# Fitting a minibinder to a bacterial four-helix bundle protein

This site poses a problem of mixed chemistry. Aromatic rings, small side chains and charged groups share one surface, and a binder must shield the oily parts from water without stranding the polar ones. The target is a bacterial four-helix bundle protein, and the binder is a helical miniprotein of 75 residues.

Target sequence: MITSFKYLKVWERADQLAHKIFDMTEAFPKVYLYDLVSQLRRAALSIPTNIAEGCASVHSSEFLQFLNIARRSLSETQYLVGFAFRRQLIQQAELLELESLFIEISKMLNSLMASIRRKKRPLSSLPLTTQHLTLPPG

Starting binder: DEVTKEDIQLVRSLVLFIFAERAKGEPPSPEEKKAIKELKKLIKKYAKSKDEDFREQAAFLAFILKQMGYKSDDE

Modelled complex:
Amino acid sequence: MITSFKYLKVWERADQLAHKIFDMTEAFPKVYLYDLVSQLRRAALSIPTNIAEGCASVHSSEFLQFLNIARRSLSETQYLVGFAFRRQLIQQAELLELESLFIEISKMLNSLMASIRRKKRPLSSLPLTTQHLTLPPG
Amino acid sequence: DEVTKEDIQLVRSLVLFIFAERAKGEPPSPEEKKAIKELKKLIKKYAKSKDEDFREQAAFLAFILKQMGYKSDDE
Repeated sequence: MITSFKYLKVWERADQLAHKIFDMTEAFPKVYLYDLVSQLRRAALSIPTNIAEGCASVHSSEFLQFLNIARRSLSETQYLVGFAFRRQLIQQAELLELESLFIEISKMLNSLMASIRRKKRPLSSLPLTTQHLTLPPG
Repeated sequence: DEVTKEDIQLVRSLVLFIFAERAKGEPPSPEEKKAIKELKKLIKKYAKSKDEDFREQAAFLAFILKQMGYKSDDE
């Protein structure tokens, strides 16, 4: 139940981020089209795509693999956005807005992955009382 | 009766199609509604599986569809 709420929310935020990246990069000079813009859009779109694909995973290990790809794509997007900022292709206000989304999505992905990892242990080996007291590490 | 590899592949295709349609932000198309109905049939098959992984996946997918606004009885 908690995992399902977190899952849909992180997908929605990742989709929002991908749309912002596509909109933002439309204003970039066309000289960047085949290098920076292409890489940034690919990385950004990979985040919600892999989260969505994880939804169809039958096994937790497969689900975690897709979420890890999404997390790595988020890191790549974050690096490329920072590069775009240093090249003066976006303003500080745009960077701060995107950084807020990066942080939120990163926290939600880590929390979701931690929840899934806890479920991988057999239930017979975990006392039920300890499951509700555990907060995922940051 | 038993969940097949073809069932798993179909679930994946339907999920990706539904998420792509949802990302458009438009009301559900007739094609999306058909995909939801087909996915619900597969969810019911997963729910009857002796393998707990499929039963857990059925509950997860059913909840996701409900959160997206696709009620179990609304088709």

Every structure and outcome here is a computer prediction, not a laboratory measurement. Each design mutates the reference, meaning the best binder so far, and is compared with it.

## p.Leu16Arg + p.Phe60Arg

Problem: Explain briefly how p.Leu16Arg + p.Phe60Arg changes binding.

Solution: It erodes predicted binding, and no reliable pose emerges. In the reference, binder Leu16 (helix 1) rests on target Ala52 and Glu53, and binder Phe60 (helix 3) on target Ser4, Tyr7, Cys55 and Phe63. Burying charge is probably costly, though neither mutation is tested alone.

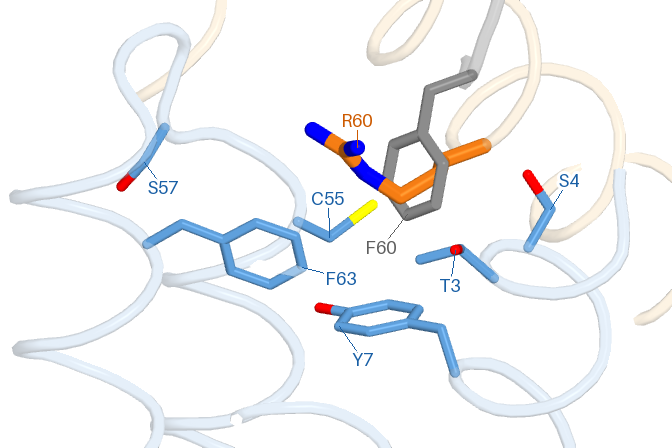
Position 60 in p.Phe60Arg near target Tyr7, Cys55 and Phe63, with the old side chain gray, the new one orange and target residues blue. Only one of the repeated predictions is pictured each time, with dashes for its possible hydrogen bonds; only those that persist from model to model count as bonds in the text.

## p.Phe19Leu

Problem: After p.Phe19Leu, does binding go down?

Solution: Yes, it is predicted to fall, and the pose becomes uncertain. The ring of binder Phe19, in helix 1, reaches target Tyr7, Trp11, Ala52 and Cys55. Leucine is also oily, but may be too small to span them.

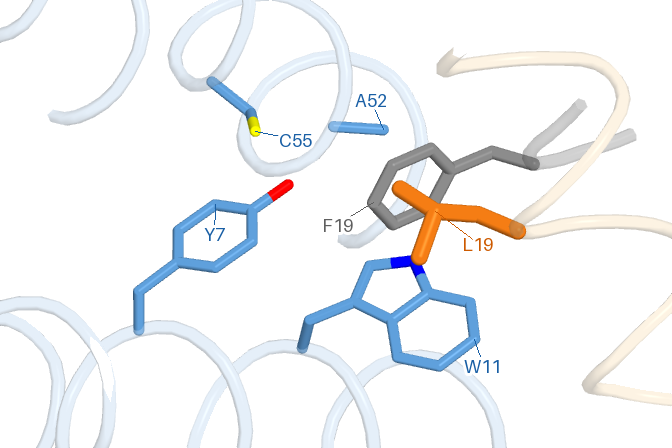
p.Phe19Leu beside target Tyr7, Trp11, Ala52 and Cys55.

## p.Ile64Val

Problem: Would the p.Ile64Val design bind more weakly than the reference, or more strongly?

Solution: Probably neither; the predictions are roughly equal. Binder Ile64, in helix 3, touches target Ser4 and Tyr7, while valine touches Tyr7 and Cys55. Losing a methyl group seems tolerable here, but the reference stays.

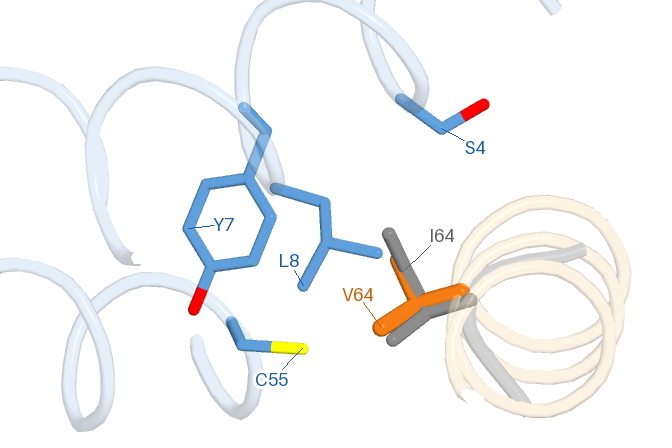
p.Ile64Val among target Ser4, Tyr7, Leu8 and Cys55.

## p.Phe60Leu

Problem: What does p.Phe60Leu do to binding?

Solution: It sharply erodes predicted binding, leaving no trustworthy pose. Binder Phe60 meets the rings of target Tyr7 and Phe63. Since leucine adds no charge, the loss suggests that ring size and shape matter.

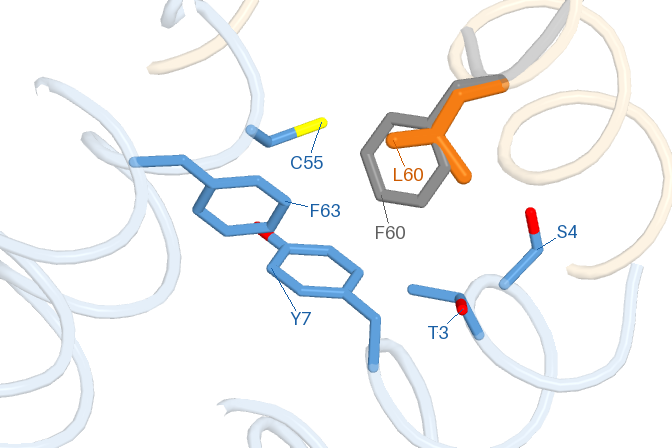
p.Phe60Leu laid onto the reference pose, near target Tyr7, Cys55 and Phe63.

## p.Leu16Val

Problem: Does binding drop after p.Leu16Val?

Solution: Yes, predicted binding drops, and the binder cannot be placed reliably. Shorter, branched valine may not reach target Ala52 and Glu53 as leucine does, and it generally suits helices less well.

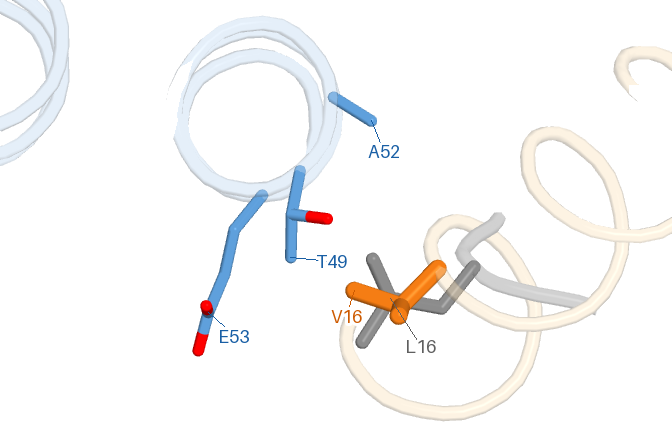
p.Leu16Val opposite target Thr49, Ala52 and Glu53.

## p.Arg12Trp + p.Phe54Thr + p.Phe63Tyr

Problem: Would p.Arg12Trp + p.Phe54Thr + p.Phe63Tyr bind more weakly or more strongly?

Solution: Much more weakly, in a prediction with no dependable pose. Binder Arg12 (helix 1) forms a salt bridge with target Glu62, which tryptophan cannot do. In helix 3, binder Phe54 covers target Val58, and binder Phe63 meets target Met1, Ser4 and Phe5. Both become more polar, and any of the three mutations could be responsible.

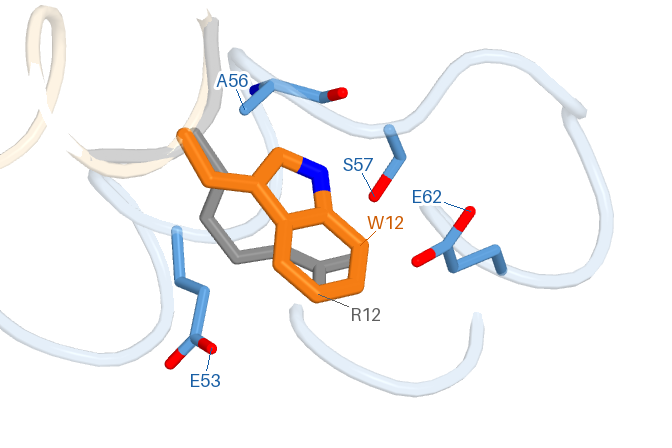
p.Arg12Trp laid onto the reference pose, near target Glu53, Ala56 and Glu62.

## p.Arg22Tyr

Problem: Explain how p.Arg22Tyr changes binding.

Solution: It boosts predicted binding and becomes the reference. Binder Arg22, in helix 1, lies against target Trp11. Tyrosine keeps that contact and adds a hydrogen bond to target Glu12. A ring tipped with a hydroxyl plausibly suits both neighbors, even though binder Gln67 loses touch with target Phe5.

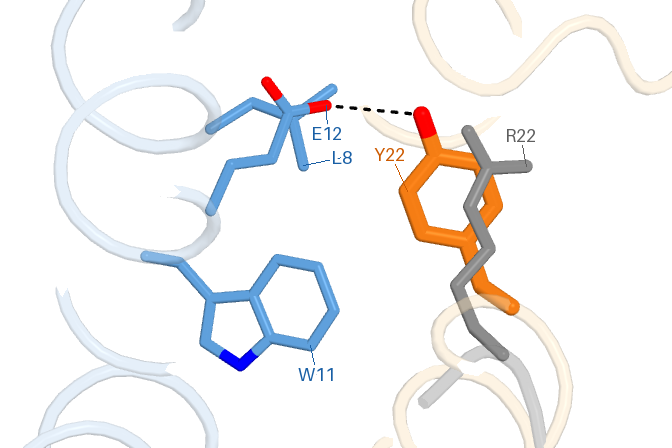
p.Arg22Tyr beside target Leu8, Trp11 and Glu12.

## p.Leu16Met + p.Phe63Leu

Problem: After p.Leu16Met + p.Phe63Leu, does binding go down?

Solution: No, predicted binding rises, and both mutations carry forward. Long, flexible binder Met16 still reaches target Ala52 and Glu53. Binder Leu63 keeps target Ser4 but gives up Met1, while binder Gln67 gains a hydrogen bond to Ser4 and regains target Phe5. The credit cannot be divided.

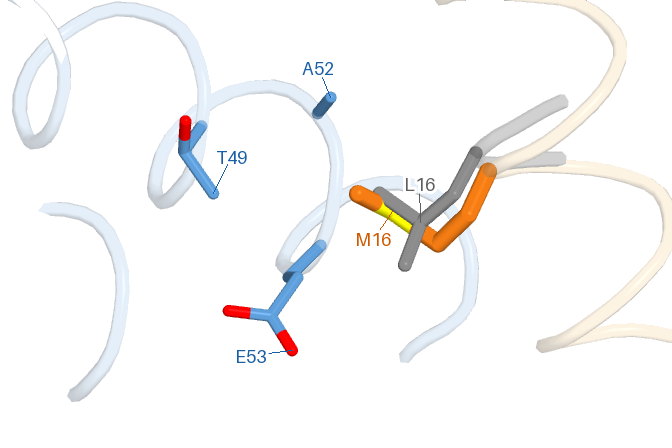
p.Leu16Met opposite target Thr49, Ala52 and Glu53.

## p.Ile8Val

Problem: Would p.Ile8Val bind more weakly or more strongly?

Solution: Probably neither, as predicted binding is similar, so the reference stays. Binder Ile8, in helix 1, only grazes target Val58, and valine makes no lasting contact. There seems little to lose.

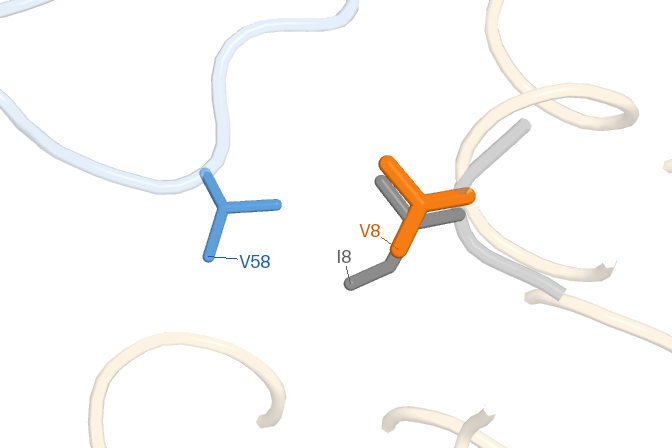
p.Ile8Val near target Val58.

## p.Phe19Leu with Tyr22 present

Problem: How does p.Phe19Leu change binding in the current reference?

Solution: It erodes predicted binding again. Leucine retains target Trp11 and Ala52 but loses Tyr7 and Cys55. Binder Val15, Tyr22 and Leu61 also lose contacts, suggesting that the ring helps seat its neighbors.

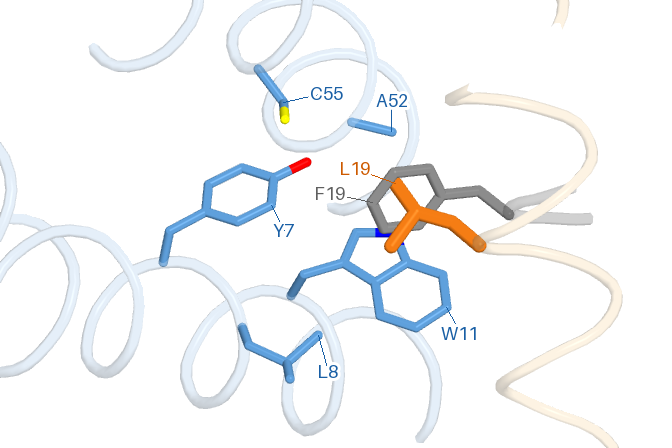
p.Phe19Leu among target Tyr7, Trp11, Ala52 and Cys55.

## p.Asp53Glu + p.Gln67Glu

Problem: Does binding fall after p.Asp53Glu + p.Gln67Glu, both in helix 3?

Solution: No, predicted binding stays level, and the reference stands. Binder Glu53 preserves the aspartate's hydrogen bond to target His59. Binder Glu67 keeps target Phe5 but lets go of Ser4, perhaps offset by a new contact between binder Tyr46 and target Val58.

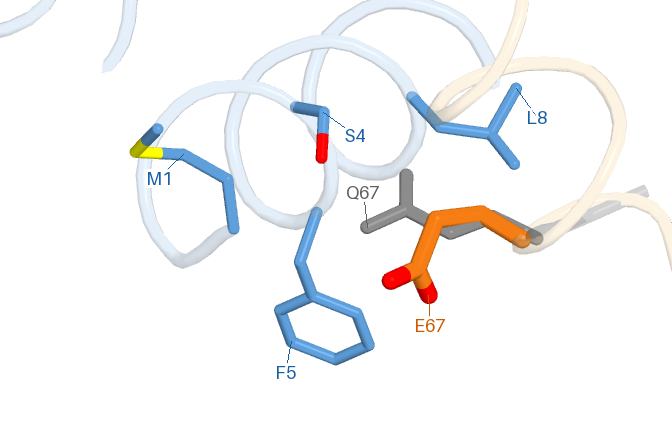
p.Gln67Glu near target Met1, Ser4, Phe5 and Leu8.

## p.Gln9Glu + p.Ala23Gly + p.Lys71Met

Problem: Would p.Gln9Glu + p.Ala23Gly + p.Lys71Met bind more weakly or more strongly?

Solution: More strongly, by prediction, making this the reference. Binder positions 9 (helix 1) and 71 (a loop) make no persistent target contact before or after. Binder Ala23 rests on target Trp11, whereas glycine merely brushes Trp11 and Asp15. Binder Arg12 also loses its salt bridge to target Glu62. These contacts do not explain the gain.

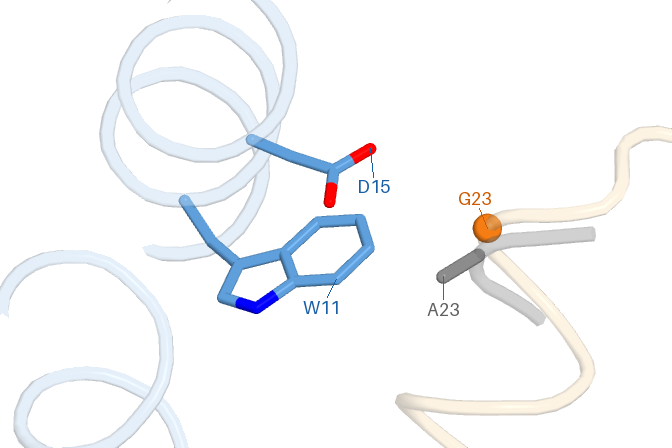
p.Ala23Gly beside target Trp11 and Asp15.

## p.Tyr46Glu + p.Phe60Met + p.Leu61Tyr

Problem: Explain how p.Tyr46Glu + p.Phe60Met + p.Leu61Tyr changes binding.

Solution: It greatly erodes predicted binding, and no convincing pose remains. Binder Tyr46 (helix 2) skims target Val58, while binder Phe60 and Leu61 both meet target Cys55. Losing the Phe60 ring is a likely cause, given the leucine result, but added charge at 46 or bulk at 61 could contribute.

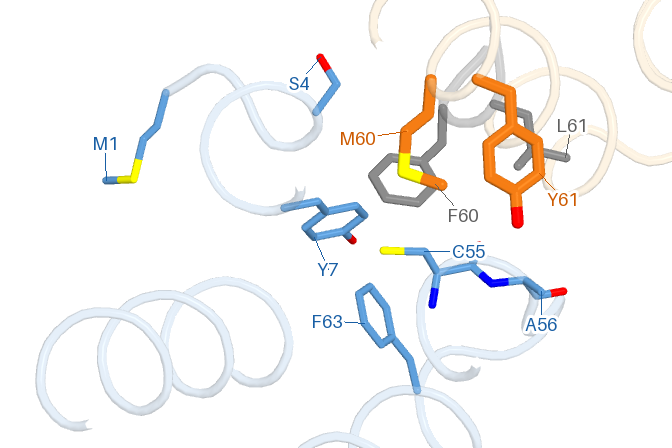
p.Phe60Met + p.Leu61Tyr near target Tyr7, Cys55 and Phe63.

## p.Gln67Val

Problem: After p.Gln67Val, does binding go down?

Solution: Yes, predicted binding falls steeply, and the pose shifts. Binder Gln67 hydrogen-bonds to the backbone of target Ser4 and touches Leu8. Valine instead meets target Phe63 and Ile116, and binder Leu61 and Ile64 leave target Cys55. Because glutamate is tolerated, length and polarity may matter more than that particular bond.

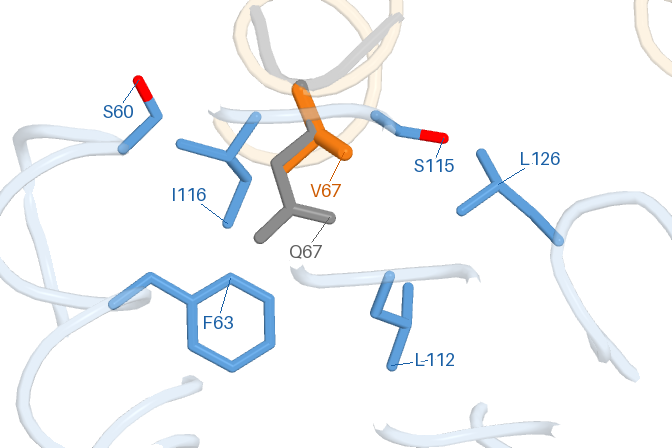
p.Gln67Val with the old binder laid onto the new pose, near target Phe63 and Ile116.

## p.Gln57Ala

Problem: Would p.Gln57Ala bind more weakly or more strongly?

Solution: More strongly, according to the prediction, so it carries forward. Binder Gln57, in helix 3, hydrogen-bonds to the backbone of target Cys55 and Ser57 and touches Val58. Alanine only grazes Ser57 and Val58. Lost contacts cannot explain a gain, but a small, helix-favoring residue may sit more easily beside this loop.

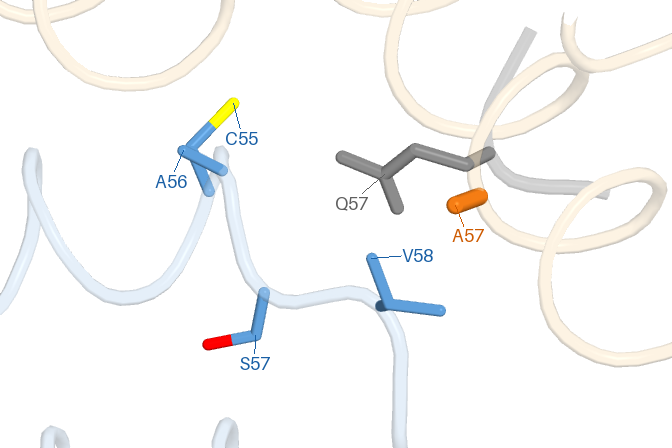
p.Gln57Ala beside target Cys55, Ala56, Ser57 and Val58.

## p.Tyr46Arg

Problem: What does p.Tyr46Arg do to binding?

Solution: It severely erodes predicted binding and moves the binder. Binder Tyr46 leans on target Val58, whereas arginine just skims Ala56, Ser57 and Val58. Binder Tyr22 loses its bond to target Glu12, and binder Phe60 leaves target Cys55. A charged side chain seems a poor substitute for this ring.

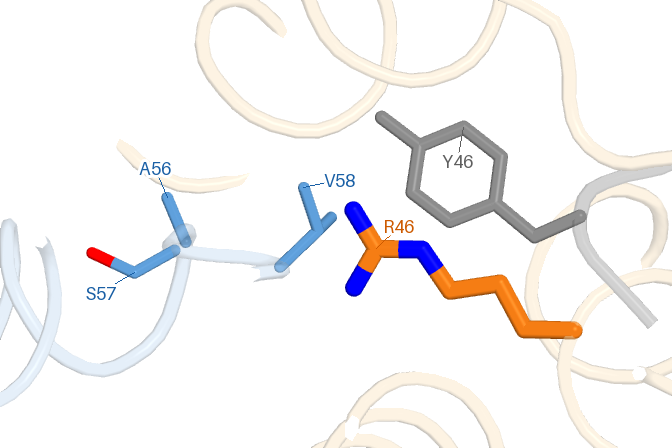
p.Tyr46Arg near target Ala56, Ser57 and Val58.

## p.Gln67Glu alone

Problem: Does binding decline after p.Gln67Glu?

Solution: No, predicted binding holds level, and the reference stays. Glutamate gives up the hydrogen bonds to target Ser4 but still touches it, and trades target Leu8 for Phe5. Its similar shape may be enough.

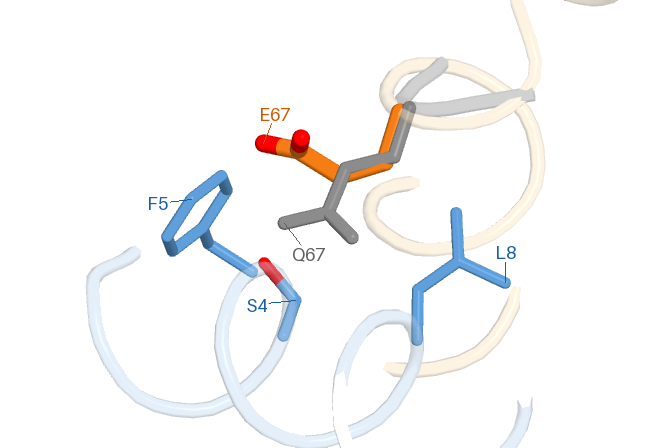
p.Gln67Glu beside target Ser4, Phe5 and Leu8.

## What this target wants

The best design carries p.Gln9Glu + p.Leu16Met + p.Arg22Tyr + p.Ala23Gly + p.Gln57Ala + p.Phe63Leu + p.Lys71Met. It is predicted to bind far better than the starting binder, with a confidently modelled interface.

Final binder: DEVTKEDIELVRSLVMFIFAEYGKGEPPSPEEKKAIKELKKLIKKYAKSKDEDFREAAAFLALILKQMGYMSDDE

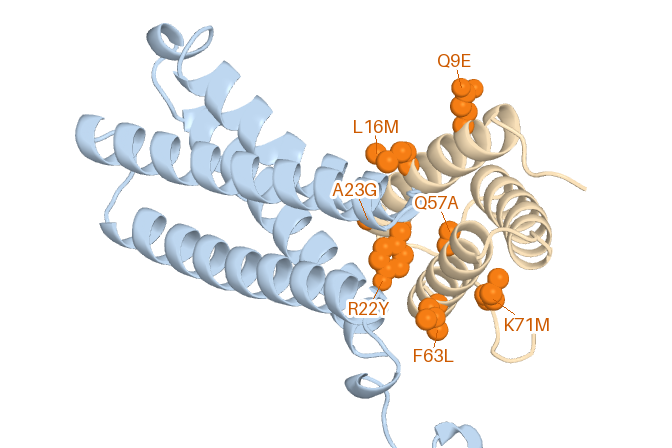
The final complex, with the target pale blue, the binder pale orange and side chains that differ from the start as orange spheres.

The predictions favor aromatic rings at the heart of the interface: binder Phe19 against target Trp11, Ala52 and Cys55, and binder Phe60 against target Tyr7, Cys55 and Phe63. Binder Tyr22 pairs contact with target Trp11 and a hydrogen bond to target Glu12, while binder Tyr46 covers target Val58.

Elsewhere on the binder, they favor leucine or methionine at 16, small alanine at 57, and glutamine or glutamate at 67. Positions 8 and 64 tolerate valine, and either acidic residue at 53 can reach target His59. The predictions argue against leucine at 19 or 60, valine at 16 or 67, and arginine at 46.